# Side-chain replacements in a minibinder against a Burkholderiales PIN domain protein

The target is a predicted nucleic acid-binding protein from Burkholderiales that contains a PIN domain.

Target sequence: MSGSSLRGIRLRLVLDTNVVVSGLLWGGHARRLLELALTDTIALYSSPVLVDELSQTLHYAKLTKRITALQTTAQALVAHYSAMVTLVVPQQVPRVIAKDADDDQVLACAVEARAHLIASGDQHLHSLGGNYLGVRIVTPAEAAGLLETP

Starting minibinder sequence: MEELKERLAELFRKHRPDFAREVEEEYREHGEDAAMKAQFEYIRKNPDVPAELRELFYEINRRKLREYLARN

The two are predicted to dock like this:
């Protein structure tokens, strides 16, 4: 295999909510992950609960000025993102992260989707040692690096 | 894109004419994003919508996201 990329495999990812918001509103590696999903280079998975969390986050007053400057709306961004991902409904949502039930939703979504990667900057998720039930937990920069290495 | 949007409108009018009228009024009064939000919420709450309708709505939104990311 040339380079470190996984040739011939379409990787399945779950993005935590902050990564989605970062990619939609600011850019960087998070934005690159969204671009890769739009070209079908990767497959993004989410869940109804995670989409609801995204919607709540994008409607925070502190984001209104940024969203308006980008000439869009929270409603449009949620609909656009939801159309790009495959939604799964976890059969179980075990309590894994005592201090953050939203992290449990990300983990359950990833297990249900049989995801290869969770892209997150969340310290609680990374405290699991970089792997949960076979799903790697990486930063957005690490995920983008894995997908763009020749 | 305009052809895809017209086809979606036709599918909604066929599937749920009362809701389609509400969407058209929402579009007229509050613009495309408000109408799209109403359609999105309907599709989420009604998993039995025709597959062609769901797929077309999502194709339109994937194209809109692509355009958004390209300009921002």
């Amino acid at each position: 295999m040339s380079g470190s990329s996984l040739r011939g495999i379409r990787l399945r990812l779950v993005l935590d909510t902050n990564v989605v918001v970062s990619g939609l509103l600011w850019g960087g590696h998070a934005r690159r992950l969204l671009e890769l999903a739009l070209t079908d280079t990767i497959a993004l998975y989410s869940s109804p609960v995670l989409v609801d969390e995204l919607s709540q986050t994008l409607h925070y007053a502190k984001l209104t000025k940024r969203i308006t400057a980008l000439q869009t709306t929270a409603q449009a961004l949620v609909a656009h993102y939801s159309a790009m991902v495959t939604l799964v409904v976890p059969q179980q949502v075990p309590r894994v992260i005592a201090k953050d039930a939203d992290d449990d939703q990300v983990l359950a979504c990833a297990v249900e989707a049989r995801a290869h990667l969770i892209a997150s900057g969340d310290q609680h998720l990374h405290s699991l040692g970089g792997n949960y039930l076979g799903v790697r937990i990486v930063t957005p920069a690490e995920a983008a690096g894995l997908l763009e290495t020749p | 894109m305009e052809e895809l949007k017209e086809r979606l409108a036709e599918l909604f009018r066929k599937h749920r004419p009362d809701f389609a009228r509400e969407v058209e009024e929402e579009y007229r009064e509050h613009g495309e994003d408000a109408a799209m939000k109403a359609q999105f919420e309907y599709i989420r709450k009604n998993p039995d919508v025709p597959a062609e309708l769901r797929e077309l709505f999502y194709e339109i939104n994937r194209r809109k996201l692509r355009e958004y990311l390209a300009r921002n």

All structures and binding effects described here are predicted by computation rather than measured in the laboratory.

## N61P

The binder replacement N61P is predicted to diminish binding. In helix 4, N61 lies against target A79 and H80 and hydrogen-bonds to the histidine. Proline touches target H80 and A83 but cannot make that bond. It also lacks a backbone amide hydrogen, so it may distort the helix. The starting design remains the parent sequence, on which the next mutant is built.

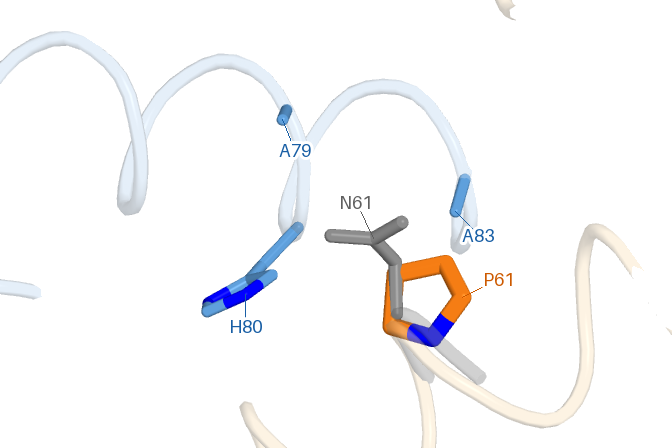
N61P near target A79, H80 and A83, with the old side chain in gray, the new one in orange and target residues in blue. Here and below, any dashes link polar atoms that lie close in one sampled model; the description keeps to bonds found in a majority of the models.

## N72Q

With N72Q, computed binding is essentially unchanged. The binder's last residue, in a loop, trades contact with target L70 for contact with target R31. The longer amide appears to exchange one peripheral interaction for another of similar value, and the parent sequence keeps N72.

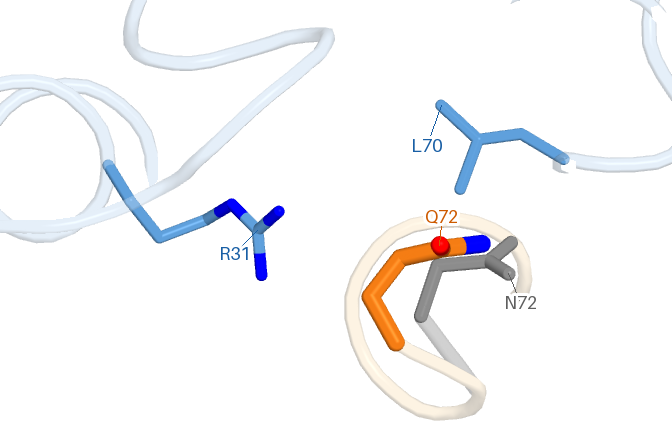
N72Q with target R31 and L70.

## L65Y

L65Y makes the modelled interaction much weaker. The leucine in helix 4 sits among target L38, H80 and M84. Tyrosine keeps these neighbours and reaches target L24, but binder N61 loses its hydrogen bond to target H80, and binder M36 separates from target A76 and H80. The larger ring probably shifts the binder on the surface, and L65 is retained.

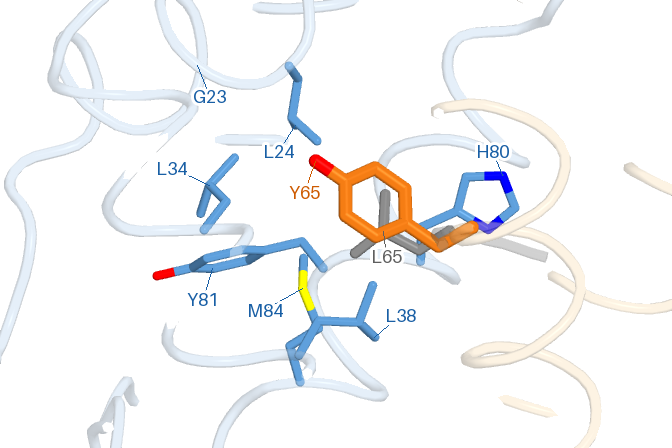
L65Y among target residues including L24, L38, H80 and M84.

## N61Q/R62K

The double replacement N61Q/R62K is expected to enhance affinity. In helix 4, Q61 preserves the hydrogen bond to target H80 and extends its contacts to target A83. Binder K62 still rests against target A83 and M84, although it lacks the arginine's hydrogen bond to the A83 backbone. Glutamine's extra reach may help, but the two effects cannot be separated. This mutant becomes the parent sequence.

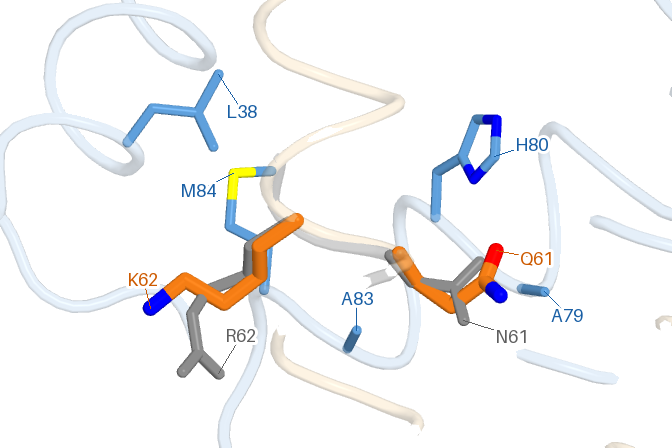
N61Q/R62K beside target L38, A79, H80, A83 and M84.

## K37F/Q61P

Computed binding goes down sharply with K37F/Q61P. In helix 3, K37 touches target Q75, whereas phenylalanine finds no lasting partner. Proline at binder position 61 again removes the hydrogen bond to target H80 and the contact with target A79. This agrees with the result for N61P, though F37 may share responsibility. Neither replacement is kept.

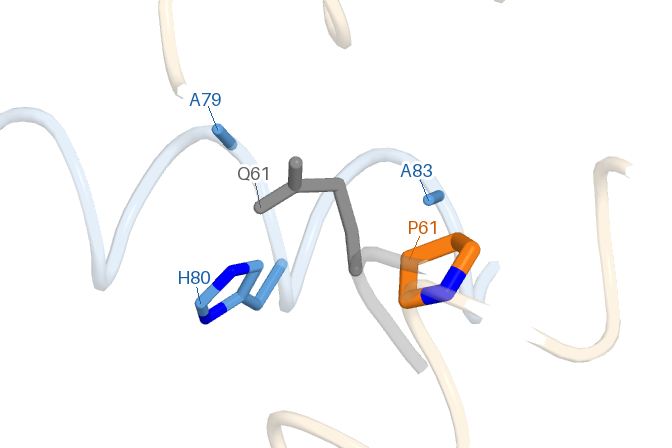
Q61P facing target A79, H80 and A83.

## K37Y

K37Y is predicted to boost binding. Tyrosine maintains the lysine's contact with target Q75 and adds target V78, while binder K62 gains contact with target L38. The broad ring plausibly covers this partly nonpolar stretch of target helix better than a flexible, charged chain does. Y37 joins the parent sequence.

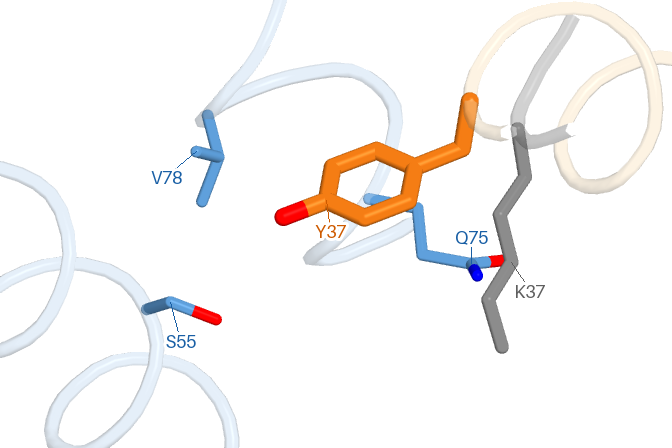
K37Y with target S55, Q75 and V78.

## M36N/Y37P/L65F

For M36N/Y37P/L65F, the modelled interaction gets far weaker. Binder N36 gives up the methionine's contacts with target A76 and A79, P37 no longer reaches target V78, and binder D33 loses its hydrogen bond to target T73. In helix 4, F65 adds contacts with target L24 and L34. Disruption of helix 3 by proline is a likely contributor, but none of the replacements is tested separately here. The parent sequence stays as it is.

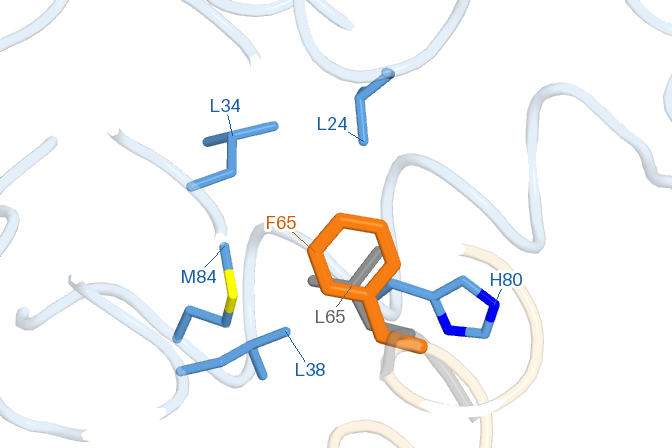
L65F among target L24, L34, L38, H80 and M84.

## M36A/Y58R/L69F

Computed binding goes up with M36A/Y58R/L69F. Near the end of helix 4, L69 touches only target R31, whereas F69 spreads across target L24, R31, L34, E35 and L38. Binder R58 exchanges the tyrosine's contact with target A83 for a salt bridge to target D40, and the small A36 only grazes target A79.

The added nonpolar contact and new charge pair may together outweigh the costs in helix 3, where R44 loses its salt bridge to target D52 and binder E41 approaches that same negative charge. No single replacement can be credited, and all three are carried forward.

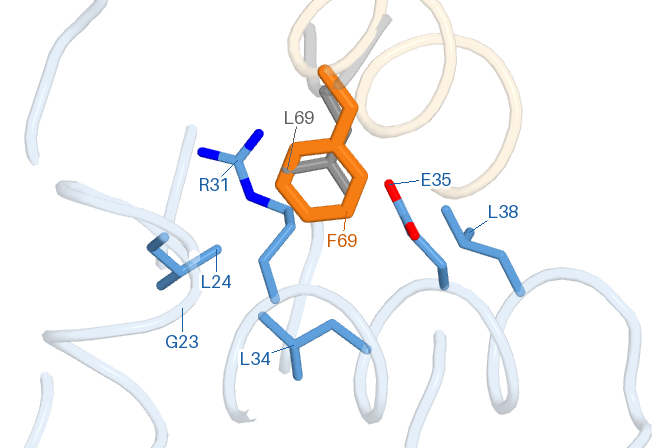
L69F with target G23, L24, R31, L34, E35 and L38.

## A34L/F57V/Y68R

A34L/F57V/Y68R is expected to reduce affinity greatly. Binder Y68 lies against target L70, T72 and L77 and hydrogen-bonds to the backbone of target L24. Arginine bonds instead to target T72 and the L70 backbone, giving up the ring's nonpolar contacts with the leucines. Binder V57 loses target A83, while position 34 remains marginal. The hydrogen bond from binder D33 to target T73 also disappears. New polar bonds apparently fail to offset these losses, and the mutant is set aside.

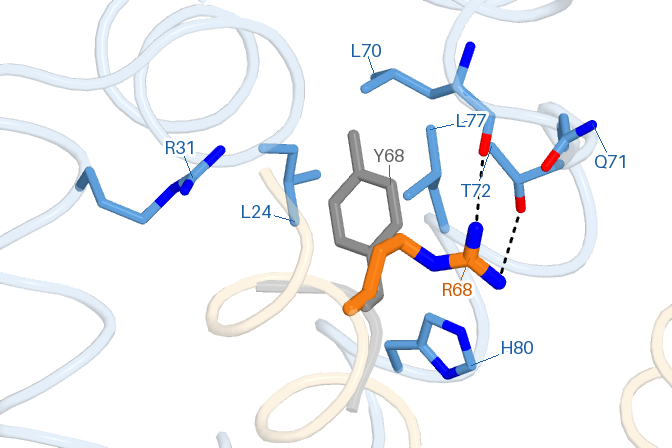
Y68R near target residues including L24, L70, T72 and L77.

## A34G/F40A/K62R

A34G/F40A/K62R leaves the modelled interaction about as strong as before. Binder position 34 still only brushes target Q75, and R62 preserves the lysine's salt bridge to target D40 and hydrogen bond to the target L38 backbone, but loses target M84. Binder A40 touches target A79 in place of V51, S82 and L87, while binder R44 picks up V51 and S82. Gains and losses may cancel, and the parent sequence is unchanged.

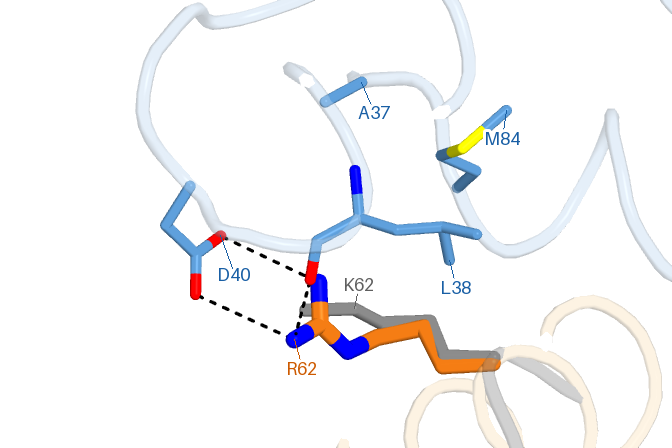
K62R beside target A37, L38, D40 and M84.

## F40A

On its own, F40A makes the modelled interaction stronger. Alanine in helix 3 again gives up target V51, S82 and L87 for A79. Binder R44 now lies against target V51 and regains its salt bridge to target D52, and binder E41 no longer sits close to that aspartate. Removing the ring seems to make room for a better arrangement of charges. The comparison also suggests that A34G, K62R or both offset this benefit in the previous mutant. A40 enters the parent sequence.

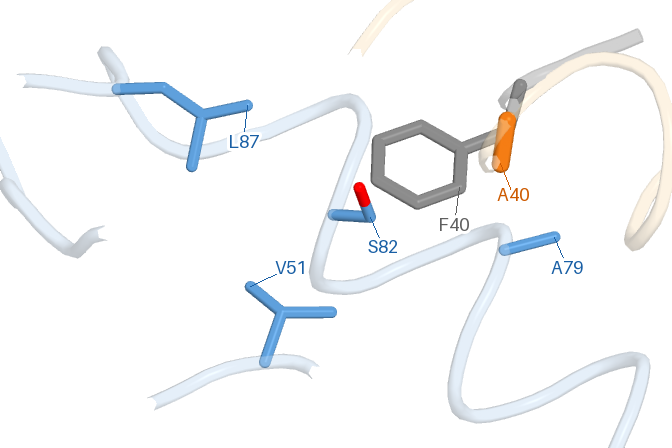
F40A with target V51, A79, S82 and L87.

## D33S/Y37I/F69Q

D33S/Y37I/F69Q is predicted to diminish binding severely. Binder S33 loses the hydrogen bond to target T73. Binder I37 keeps target Q75 and V78 and adds A79, but has no hydroxyl to bond with target S55, as Y37 does in the parent sequence. Of the broad target patch under F69, glutamine retains only R31. Losses on both helices probably combine, and the mutant is discarded.

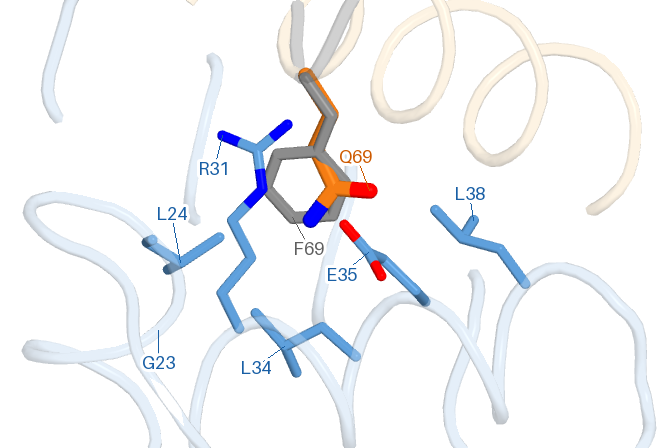
F69Q near target residues including L24, R31, L34, E35 and L38.

## R44M/L65V/F69S

With R44M/L65V/F69S, computed binding goes down. Binder M44 makes nonpolar contacts with target P48, V51 and L87, but cannot reproduce the arginine's salt bridge to target D52 or its hydrogen bond to target S82. Binder V65 keeps the leucine's partners, whereas S69 scarcely reaches target R31 and leaves the rest of that patch. The contacts point to positions 44 and 69 without isolating either. None of these replacements is adopted.

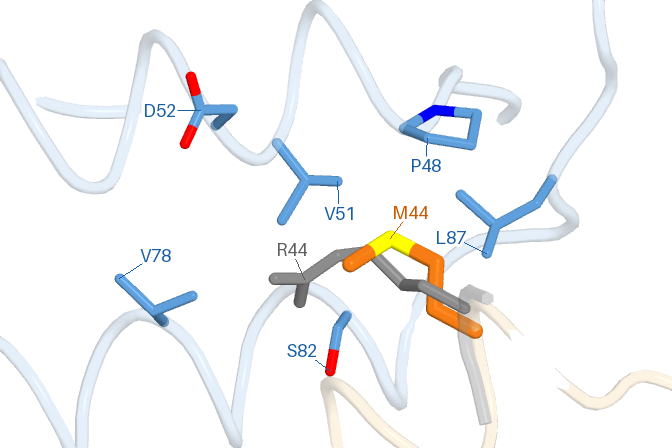
R44M among target P48, V51, D52, V78, S82 and L87.

## R58H

R58H has no appreciable effect on predicted affinity. Histidine in helix 4 stays against target A83 but loses the salt bridge to target D40. That bridge may be dispensable because binder K62 also pairs with the aspartate. The parent sequence keeps R58.

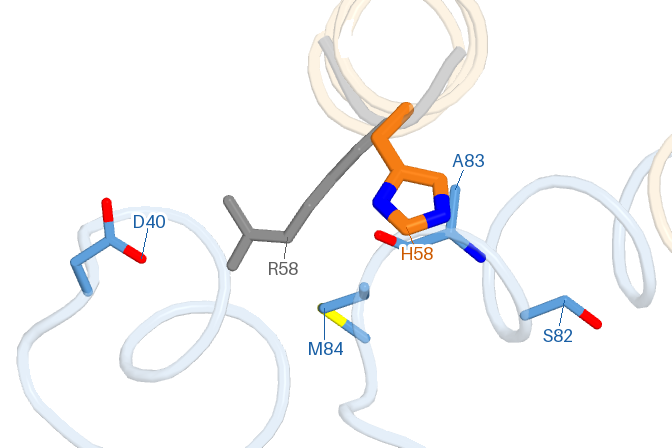
R58H with target D40, S82, A83 and M84.

## R71K

Computed binding holds roughly steady with R71K. At the end of helix 4, arginine hydrogen-bonds to the backbone of target Q71, while lysine only skims target L70 and Q71. The lost bond may be worth little, or may be balanced by a new one from binder R66 to the target L38 backbone. Binder R71 is retained.

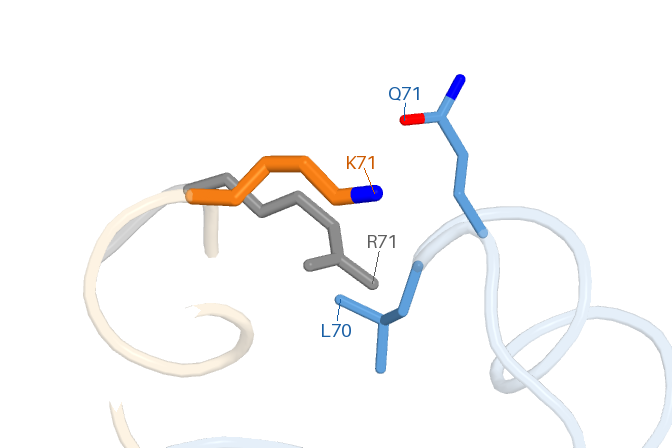
R71K next to target L70 and Q71.

## Y37P

The single replacement Y37P is expected to reduce affinity substantially. Proline keeps target Q75 but loses the contact with target V78 and the hydrogen bond to target S55. The effects extend along helix 3, where D33 loses its bond to target T73 and R44 its salt bridge to target D52. This suggests a disturbed helix as well as a missing ring, and Y37 stays.

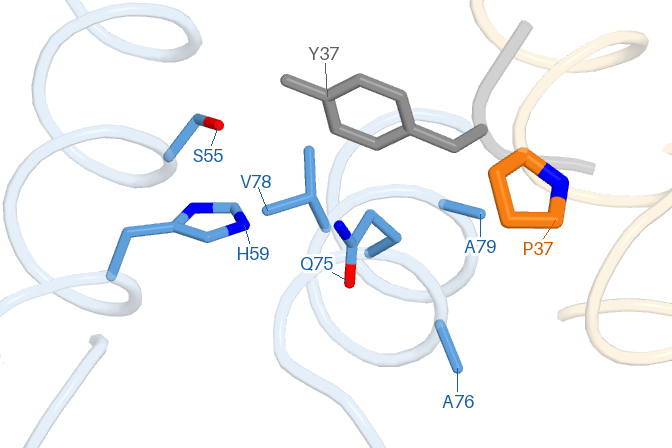
Y37P near target residues including S55, Q75 and V78.

## Y37Q/F69Q/R71M

The modelled interaction gets weaker with Y37Q/F69Q/R71M. Binder Q37 touches only target Q75, Q69 engages only target R31, and M71 has no persistent partner. Glutamine seems a poor substitute for either ring, although the individual costs are unresolved. The parent sequence is kept.

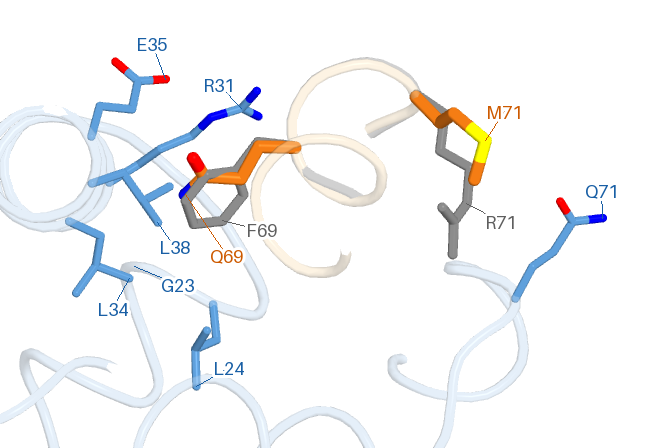
F69Q/R71M with target residues including L24, R31, L34, L38 and Q71.

## The final design and what the target favors

The best design is the parent sequence established by F40A. It carries M36A/K37Y/F40A/Y58R/N61Q/R62K/L69F and is predicted to bind far more strongly than the starting design, with a confidently modelled interface.

Final sequence: MEELKERLAELFRKHRPDFAREVEEEYREHGEDAAAYAQAEYIRKNPDVPAELRELFREIQKRKLREYFARN

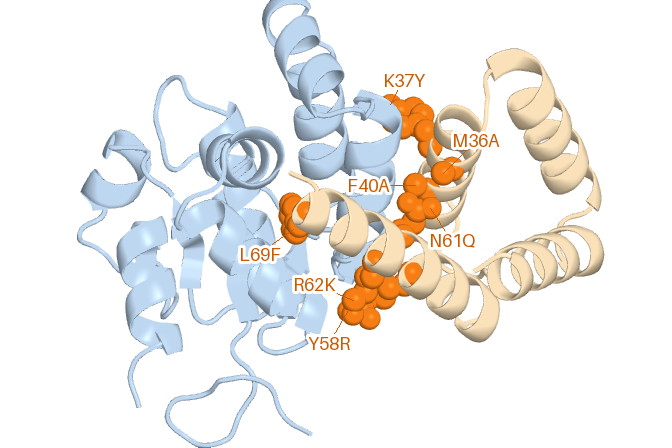
The final complex, with the target in pale blue, the binder in pale orange and side chains that differ from the start as orange spheres.

On binder helix 3, the predictions favor tyrosine at 37, whose ring meets target Q75 and V78 while its hydroxyl reaches target S55. They also favor alanine over phenylalanine at 40, apparently so that binder R44 can engage target V51, D52 and S82. Both preferences rest on single replacements. Binder D33 adds a hydrogen bond to target T73 that is missing in several of the poorest mutants.

On helix 4, the favored arrangement has glutamine at 61 bonding to target H80, leucine at 65 against target L38 and M84, tyrosine at 68 against target L70 and L77, and phenylalanine at 69 over target L24, L34 and L38. Support for Q61, Y68 and F69 comes from combined replacements and is less direct. A positive side chain at 62 complements target D40, while binder positions 58, 71 and 72 tolerate histidine, lysine and glutamine, respectively.

The predictions argue against proline at helical positions 37 and 61, tyrosine at 65, and probably non-aromatic polar residues in place of the rings at 37, 68 and 69. Overall, they favor large side chains where these cover nonpolar target surface without displacing the binder's nearby hydrogen bonds and salt bridges.